# Fitting a Helical Minibinder to a Predicted Adenylate Cyclase

## The starting interface

The target was a predicted adenylate cyclase from Methanobacteriales, possibly one domain of a larger protein. The binder was a 67-residue minibinder. Each design below carried two replacements and was compared with the running best, which at first was the starting design. Structures and rankings alike were computed; they reflect how good an interface was predicted to be, and no experiment stands behind them.

Target sequence: MIEVEVKAKISSGDEVSERIISLGGRHVSDEEQTDIYFNAPHRDFAETDEALRIRKTGERTFITYKGPKIDDRSKTRKELEVEVADAETAAGILESLGFRRVRDVLKERRTYSLEDFTISIDTVRGLGTYLEIERDLPDGSDYGDALSEIFELYRKLGVSEGFERKSYLELLEAEAE

Starting binder sequence: NREARRRERRRRFRRLSPENQEEFLAAMARMRASIEASSGGSSEADEEILDAAEDFILDQLEAQQQQ

Computed backbone of the complex, before any changes:
């Protein structure tokens, strides 16, 4: 599966939500998410294109590792994710191994489903409100076609500016200096 | 500065392999065609979308090329 997503900063989550519904979208969930990002003691994940986080979402907690892209043709990166019962214990294990907390990303996420799209309206502490539209496609699908479909949906939602290629973590780090 | 960003995107394009250059052009052509079919012409909003799309596509193709 190929995952293609585009993020844009928006001024009104409620207006976009109304437009999603009017296009036939369906509200799926509202969740508070706390992402706790870690860096390794012997390499810098920003340089190696890696990520390690503990995500608390609703009453569930996950540890996620995302590796660098390992194949330039398949657009694949190693992704390992496991649910754990206790975020503090998981963090303690990582810290005992020498990993260090870098930053937390706190957001409220409103999720919608429309056709084959997953649409999220995020209110991110310290950054503002963002719209994320993503699409999962079979392996071998054209990235450009998927991207075109996402931008067309942005047009239908009345969002034509504010597109952002940086992650929330990168944006928060940039504001810190 | 829109002009400076477009100039840089052209430099990025020229550094792509011929295969990736063709993929870039095909993707942008399809996106322009889709926008024209929907709106009947281009607007400032549509051009902003096309500029953003160029950056996303170049990011993807550069990553593919660099391993």
């Amino acid at each position: 599966m190929i995952e293609v997503e585009v993020k844009a900063k928006i001024s009104s989550g409620d207006e976009v939500s109304e437009r999603i519904i009017s296009l036939g979208g369906r509200h799926v969930s509202d969740e508070e998410q706390t992402d706790i990002y870690f860096n390794a003691p012997h390499r810098d994940f920003a340089e190696t294109d890696e990520a390690l986080r503990i995500r608390k979402t609703g009453e569930r907690t996950f540890i996620t590792y995302k590796g660098p892209k390992i194949d330039d043709r398949s657009k694949t990166r190693k992704e390992l994710e496991v649910e754990v019962a206790d975020a503090e214990t998981a963090a303690g294990i990582l810290e005992s191994l020498g990993f260090r907390r870098v930053r937390d990303v706190l957001k409220e996420r409103r999720t919608y489903s429309l056709e084959d799209f997953t649409i999220s309206i995020d209110t991110v502490r310290g950054l503002g409100t963002y719209l994320e539209i993503e699409r999962d496609l079979p392996d071998g699908s054209d990235y450009g076609d998927a991207l075109s479909e996402i931008f067309e949906l942005y047009r239908k939602l009345g969002v034509s500016e504010g597109f952002e290629r940086k992650s929330y973590l990168e944006l928060l780090e940039a504001e810190a200096e | 500065n829109r002009e400076a960003r477009r100039r840089e995107r052209r430099r990025r394009f020229r550094r792509l392999s011929p295969e990736n250059q063709e993929e870039f052009l095909a993707a942008m052509a399809r996106m322009r065609a889709s926008i024209e079919a929907s709106s009947g012409g281009s607007s400032e909003a549509d051009e902003e979308i096309l500029d953003a799309a160029e950056d996303f596509i170049l990011d993807q193709l550069e990553a593919q090329q660099q391993q």

In the model, binder helices 2 and 3 did most of the work. Helix 3 set Ile49, Ala52, Ala53 and Phe56 against the target's Phe151, with Phe56 also reaching the target's Val6, Leu147 and Arg165. Charged pairs surrounded this greasy center: binder Arg30 with target Asp142 and Asp145, binder Asp46 with target Arg155, and binder Asp55 and Asp59 with target Arg165. Near the end of helix 3, binder Gln60 lay against the target's Lys75 and Tyr143.

## The middle of helix 3

The first design combined A45D and F56E. It ranked far lower than the running best, which stayed as it was. Ala45 had only grazed the target's Ser160, whereas Phe56 had packed on Val6, Leu147, Phe151 and Arg165. The new model was too uncertain for its contacts to be read. A likely factor is the acidic Glu56, poorly suited to a mostly hydrophobic patch, though A45D came with it.

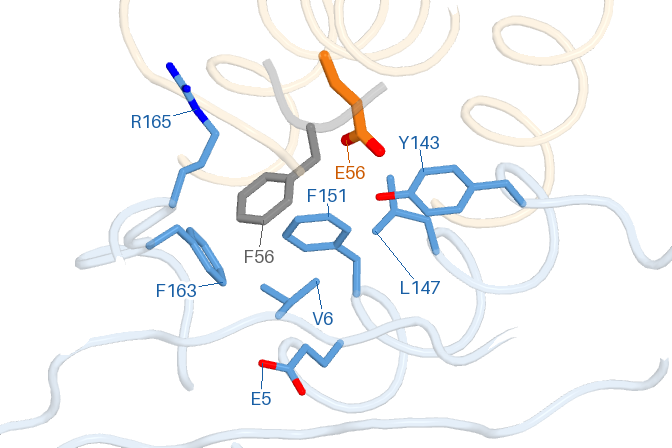
Close-up of F56E, laid onto the earlier design's pose, with the old side chain gray, the new one orange and target residues Val6, Leu147, Phe151 and Arg165 among those in blue. In every panel, a dashed line is a polar contact in that particular model; only those that persist from model to model count as bonds in the text.

Next came E48V with D55Q, a design that ranked lower; neither replacement was kept. Glu48 had lightly touched the target's Ser160 and Glu161, and Asp55 had formed a salt bridge with Arg165. Both replacements removed a negative charge, but without a dependable pose the contacts could not show which change mattered, or why.

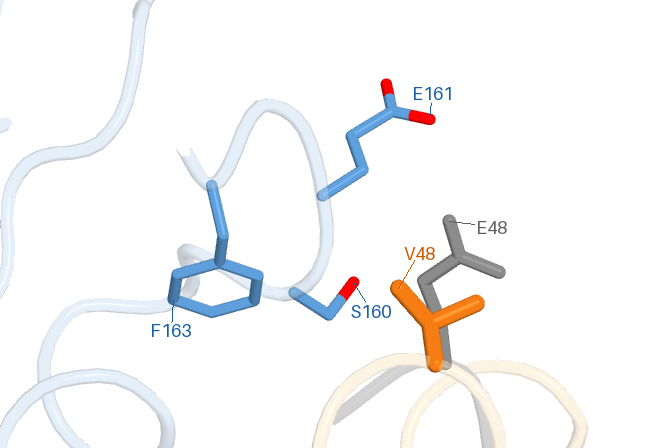
Close-up of E48V, with target residues Ser160, Glu161 and Phe163.

A52G and Q64H were then tried together, and the design ranked level with the running best, which was retained. Gly52 only brushed the target's Phe151 and Phe163, where Ala52 had packed. His64 packed on the target's Arg73, while Gln64 had made slight contact with Asp72 and Lys75. Elsewhere, binder Ser34 and Glu48 gained hydrogen bonds to target Glu152 and Ser160, and binder Ile57 lost its packing on Leu147. These gains and losses may have offset one another.

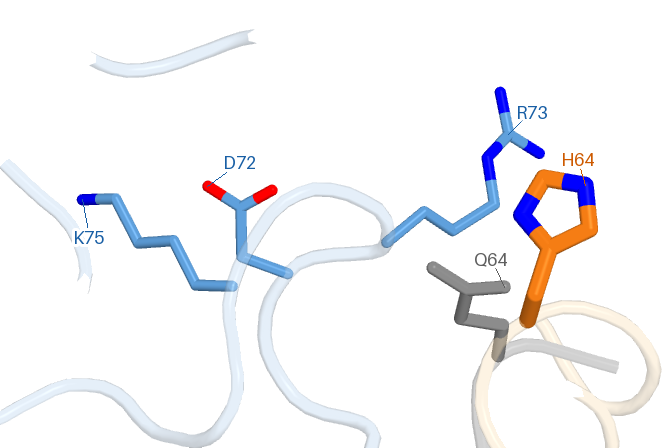
Close-up of Q64H, with target residues Asp72, Arg73 and Lys75.

The following design paired A53F with F56M. It ranked higher and became the running best, carrying both replacements forward. Ala53 had touched only the target's Phe151; Phe53 packed on Leu147 and Ser148 as well. Met56 kept all four of Phe56's partners, and binder Ser34 gained a hydrogen bond to target Glu152. The larger hydrophobic side chain at 53 may have helped, but the pair was not separated.

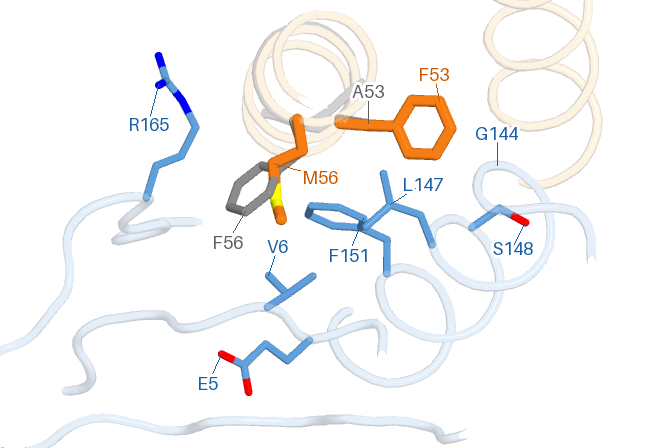
Close-up of A53F and F56M, with target residues Val6, Leu147, Ser148, Phe151 and Arg165 among those drawn.

## Along helix 3 to its far end

A52F and Q60W were introduced together on that new background. This design ranked far lower and was set aside. The binder settled in a different place: Phe52 packed on the target's Tyr65 and Trp60 on Pro41 and Leu97, so the original partners of both positions were lost. Two bulky aromatic side chains may have been too large for the original arrangement.

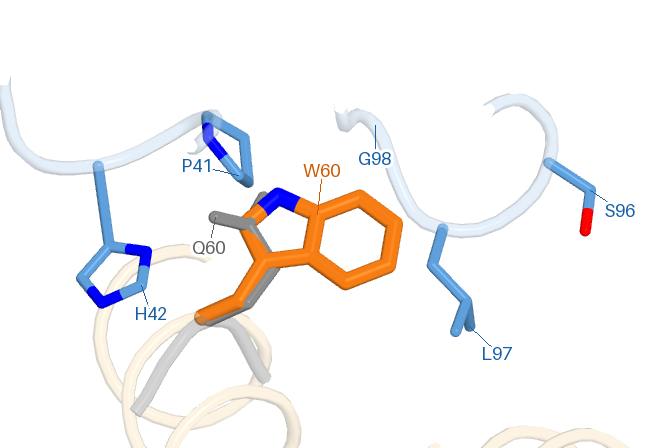
Close-up of Q60W, with the old binder laid onto the new pose and target residues Pro41, His42, Ser96, Leu97 and Gly98.

With R30Q and Q60L, the design again ranked far lower, leaving the running best unchanged. Arg30 had bridged the target's Asp142 and Asp145; Gln30 kept only a hydrogen bond to Asp145. Leu60 still packed on Tyr143, but reached Lys75 only through a hydrogen bond from the binder's backbone. Losing a polar side chain beside Lys75 may have contributed.

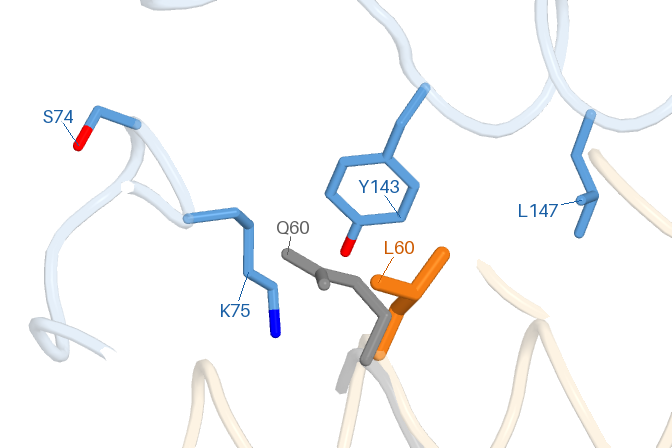
Close-up of Q60L, with target residues Ser74, Lys75, Tyr143 and Leu147.

D46E and Q64E made up the next design, which ranked far lower and was not adopted. Asp46 had paired with the target's Arg155, and Gln64 had lightly touched Asp71 and Asp72. No reliable contacts could be read afterward. Glu46 preserved the charge, so charge alone does not account for any effect there; Glu64 placed a negative charge near two target aspartates, a plausible source of repulsion.

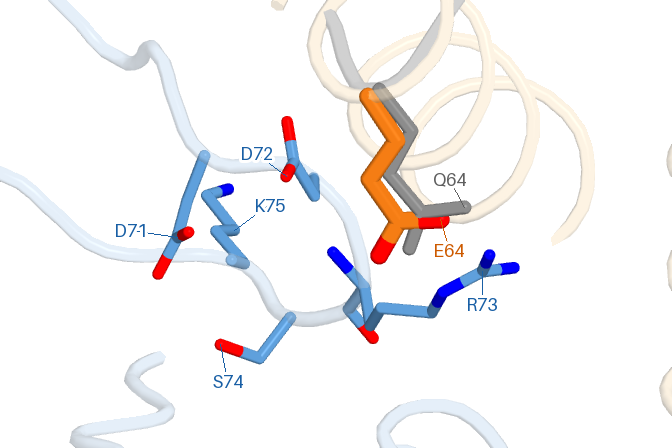
Close-up of Q64E, laid onto the earlier design's pose, with target residues Asp71, Asp72, Arg73, Ser74 and Lys75.

## Helix 2 beside Gly144 and Glu152

A27L and S34E altered helix 2 in a design that ranked lower, so the running best stood. Leu27 packed on the target's Gly144, which Ala27 had only grazed. Ser34, however, had hydrogen-bonded to target Glu152, and Glu34 merely skimmed Ser148. Bringing one acid toward another may have outweighed the added packing.

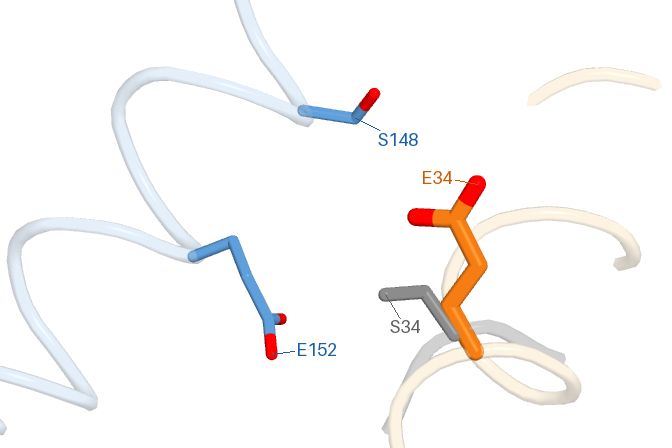
Close-up of S34E, with target residues Ser148 and Glu152.

S34R was then combined with I49W. The design ranked far lower, and neither replacement was carried on. Ser34 had held its hydrogen bond to Glu152, while Ile49, on helix 3, had packed on the target's Phe151, Arg155, Ser160 and Phe163. The resulting pose could not be trusted. Trp49 may have been too bulky for a site that Ile filled, although S34R could also have contributed.

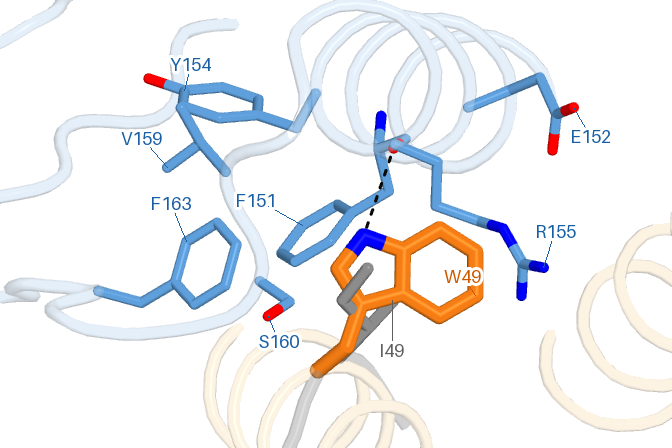
Close-up of I49W, with target residues Phe151, Arg155, Ser160 and Phe163 among those drawn.

## Around Phe151 and Val6

I49M and M56I exchanged hydrophobic side chains at two positions. The design ranked about level, and the running best was kept. Met49 retained every partner of Ile49. Ile56 still packed on the target's Val6, Leu147 and Phe151 but let go of Arg165, and binder Ile35 lost its packing on Arg155. Similar hydrophobic character probably explains the small net effect.

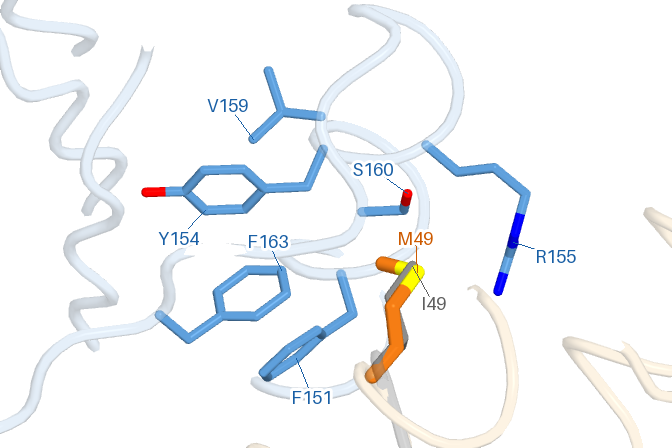
Close-up of I49M, with target residues Phe151, Tyr154, Arg155, Val159, Ser160 and Phe163.

A27V and M56L formed another hydrophobic pair, and this design ranked lower, so it was dropped. Val27 grazed the target's Gly144 just as Ala27 had. Leu56 kept Val6, Leu147 and Phe151 but lost Arg165. That loss is not a sufficient explanation, since Ile56 had shown it too without a clear drop; the contacts leave this result unexplained.

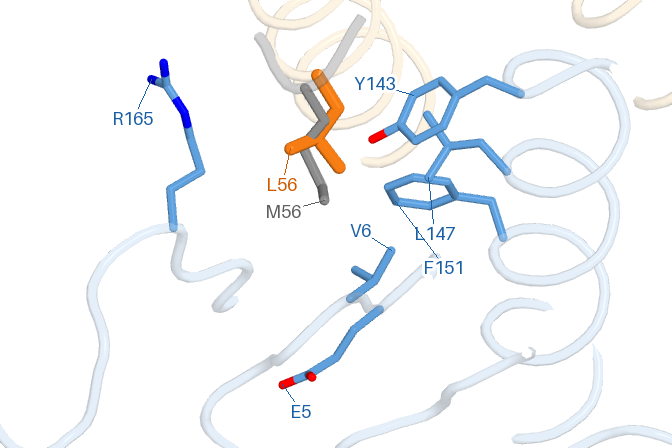
Close-up of M56L, with target residues Val6, Leu147, Phe151 and Arg165 among those drawn.

## The Asp142 to Leu147 edge

R30H and Q67D came next, in a design that ranked level and did not displace the running best. Arg30's salt bridges with the target's Asp142 and Asp145 gave way to a hydrogen bond from His30 to Ser148. At the binder's tail, Gln67 had packed on Ile70, Asp71 and Asp72, while Asp67 held no steady contact. In this model, neither set of lost contacts proved decisive.

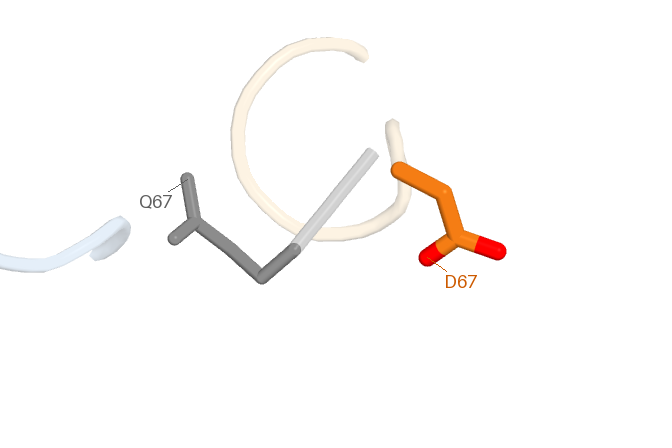
Close-up of Q67D, with the old binder laid onto the new pose and no target residue near enough to be drawn.

A27H and I57L followed. The design ranked higher, and both replacements passed into the new running best. His27 hydrogen-bonded to the target's Asp142 and packed on Gly144 and Asp145, where Ala27 had barely reached Gly144. Leu57 made only light contact with Gly144 and Leu147, less than Ile57 had made with Tyr143 and Leu147. Binder Arg30 lost its salt bridge with Asp142. A polar side chain near that acid may have helped, though I57L was not tested apart.

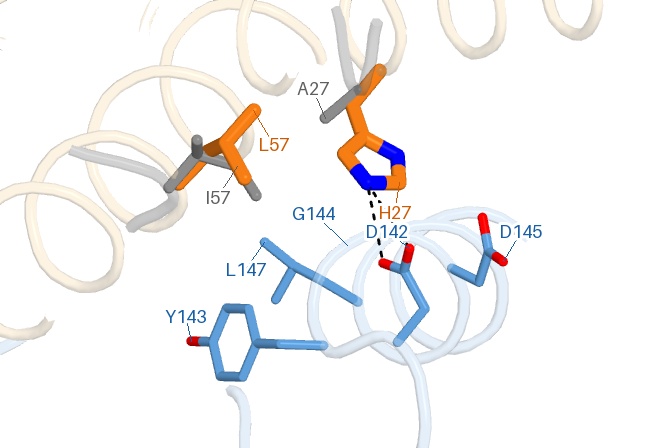
Close-up of A27H and I57L, with target residues Asp142, Tyr143, Gly144, Asp145 and Leu147.

## The Arg165 side

E54A and D55I were placed side by side on helix 3. This design ranked higher still, and both replacements were retained in the new running best. Position 54 had no steady target contact before or after. Ile55 packed on the target's Arg165, as Asp55 had, and binder Met31 gained packing on Glu152. The contacts do not clearly explain the rise, but an acid at 55 was evidently not required.

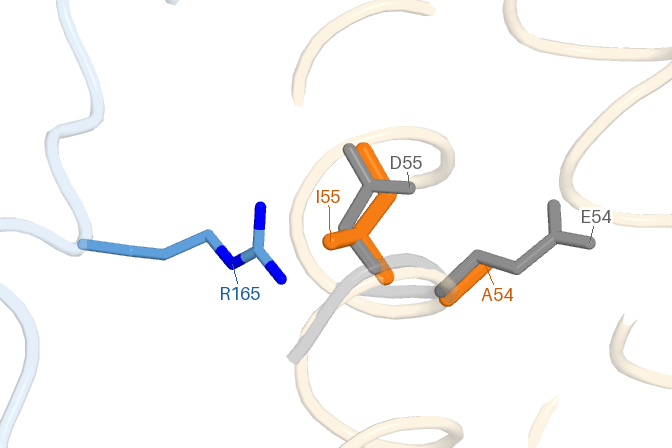
Close-up of D55I and E54A, with target residue Arg165.

## Around Lys75, Tyr143 and Leu147

L57H and Q60T were tested together, and the design ranked far lower, leaving the running best in place. His57 kept the same light contacts with the target's Gly144 and Leu147. Thr60 still packed on Tyr143 but lost Lys75, perhaps because it is shorter than Gln. New contacts from binder His27 to Asp145 and Gln67 to Asp71 did not compensate.

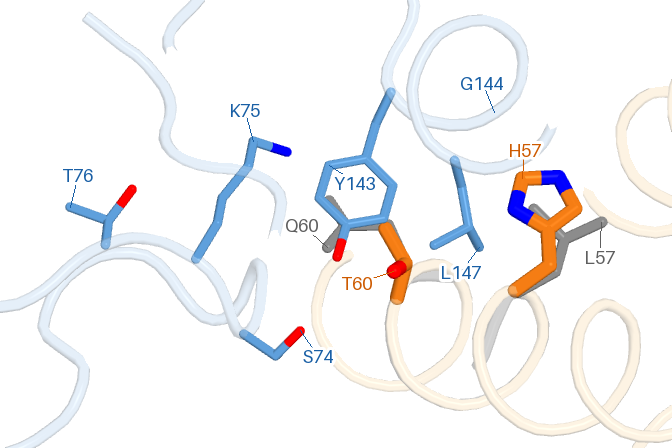
Close-up of Q60T and L57H, with target residues Lys75, Tyr143, Gly144 and Leu147 among those drawn.

F53K was joined by L57F in a design that also ranked far lower and was not kept. Phe53 had packed on the target's Leu147, Ser148 and Phe151; Leu57 had touched Gly144 and Leu147 lightly. No trustworthy pose remained. A charged Lys in place of Phe53 probably suited those hydrophobic neighbors poorly, but L57F may have added to the loss.

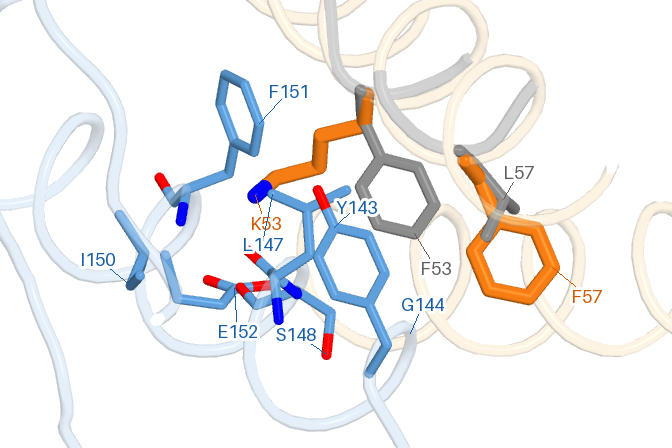
Close-up of F53K and L57F, laid onto the earlier design's pose, with target residues Gly144, Leu147, Ser148 and Phe151 among those drawn.

## The final design

The best design overall was the one that brought in E54A and D55I. It also carried A27H, A53F, F56M and I57L, and it ranked far higher than the starting design, with a confidently predicted interface.

Final binder sequence: NREARRRERRRRFRRLSPENQEEFLAHMARMRASIEASSGGSSEADEEILDAFAIMLLDQLEAQQQQ

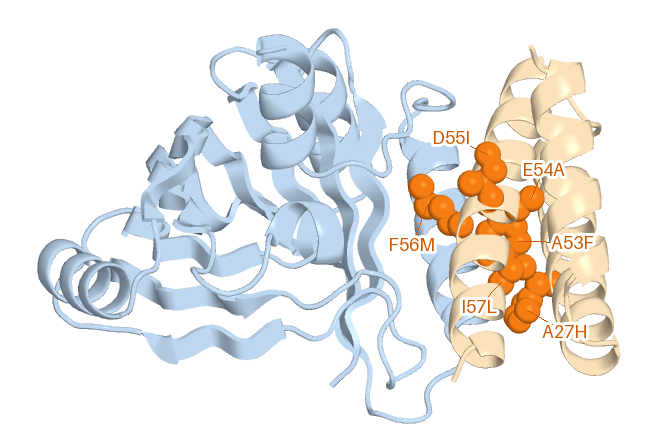
The whole final complex, with the target pale blue, the binder pale orange and the side chains that differ from the start shown as orange spheres.

## What this target wants from a binder

The predictions favored a hydrophobic face on helix 3 against the target's Val6, Leu147, Phe151 and Phe163. Position 53 suited Phe, and the design with Lys there fell sharply. Position 56 accepted Met or Ile, with Leu less certain and Glu a poor prospect. Position 49 took Ile or Met, while Trp appeared in a failed pair. Position 52 was best kept small: Gly held level, and Phe came with a shifted pose.

Around that face, polar groups needed matching. His27 near target Asp142 accompanied a gain, whereas designs with Leu or Val at 27 ranked lower. Ser34 was worth keeping beside Glu152, since the designs with Glu or Arg there both lost ground. Gln60 looked valuable near Lys75 and Tyr143: Trp, Leu and Thr each appeared in designs that ranked far lower, though always with a partner change. Asp46 opposite Arg155 was also safest left alone, and extra acid near Asp71 and Asp72 was best avoided.

Not every charge mattered equally. Arg30 could become His without a clear penalty, and position 55 tolerated Ile, while Asp59 still paired with Arg165 in the final model. Because replacements always came in pairs, these are leanings in the predictions, not isolated effects.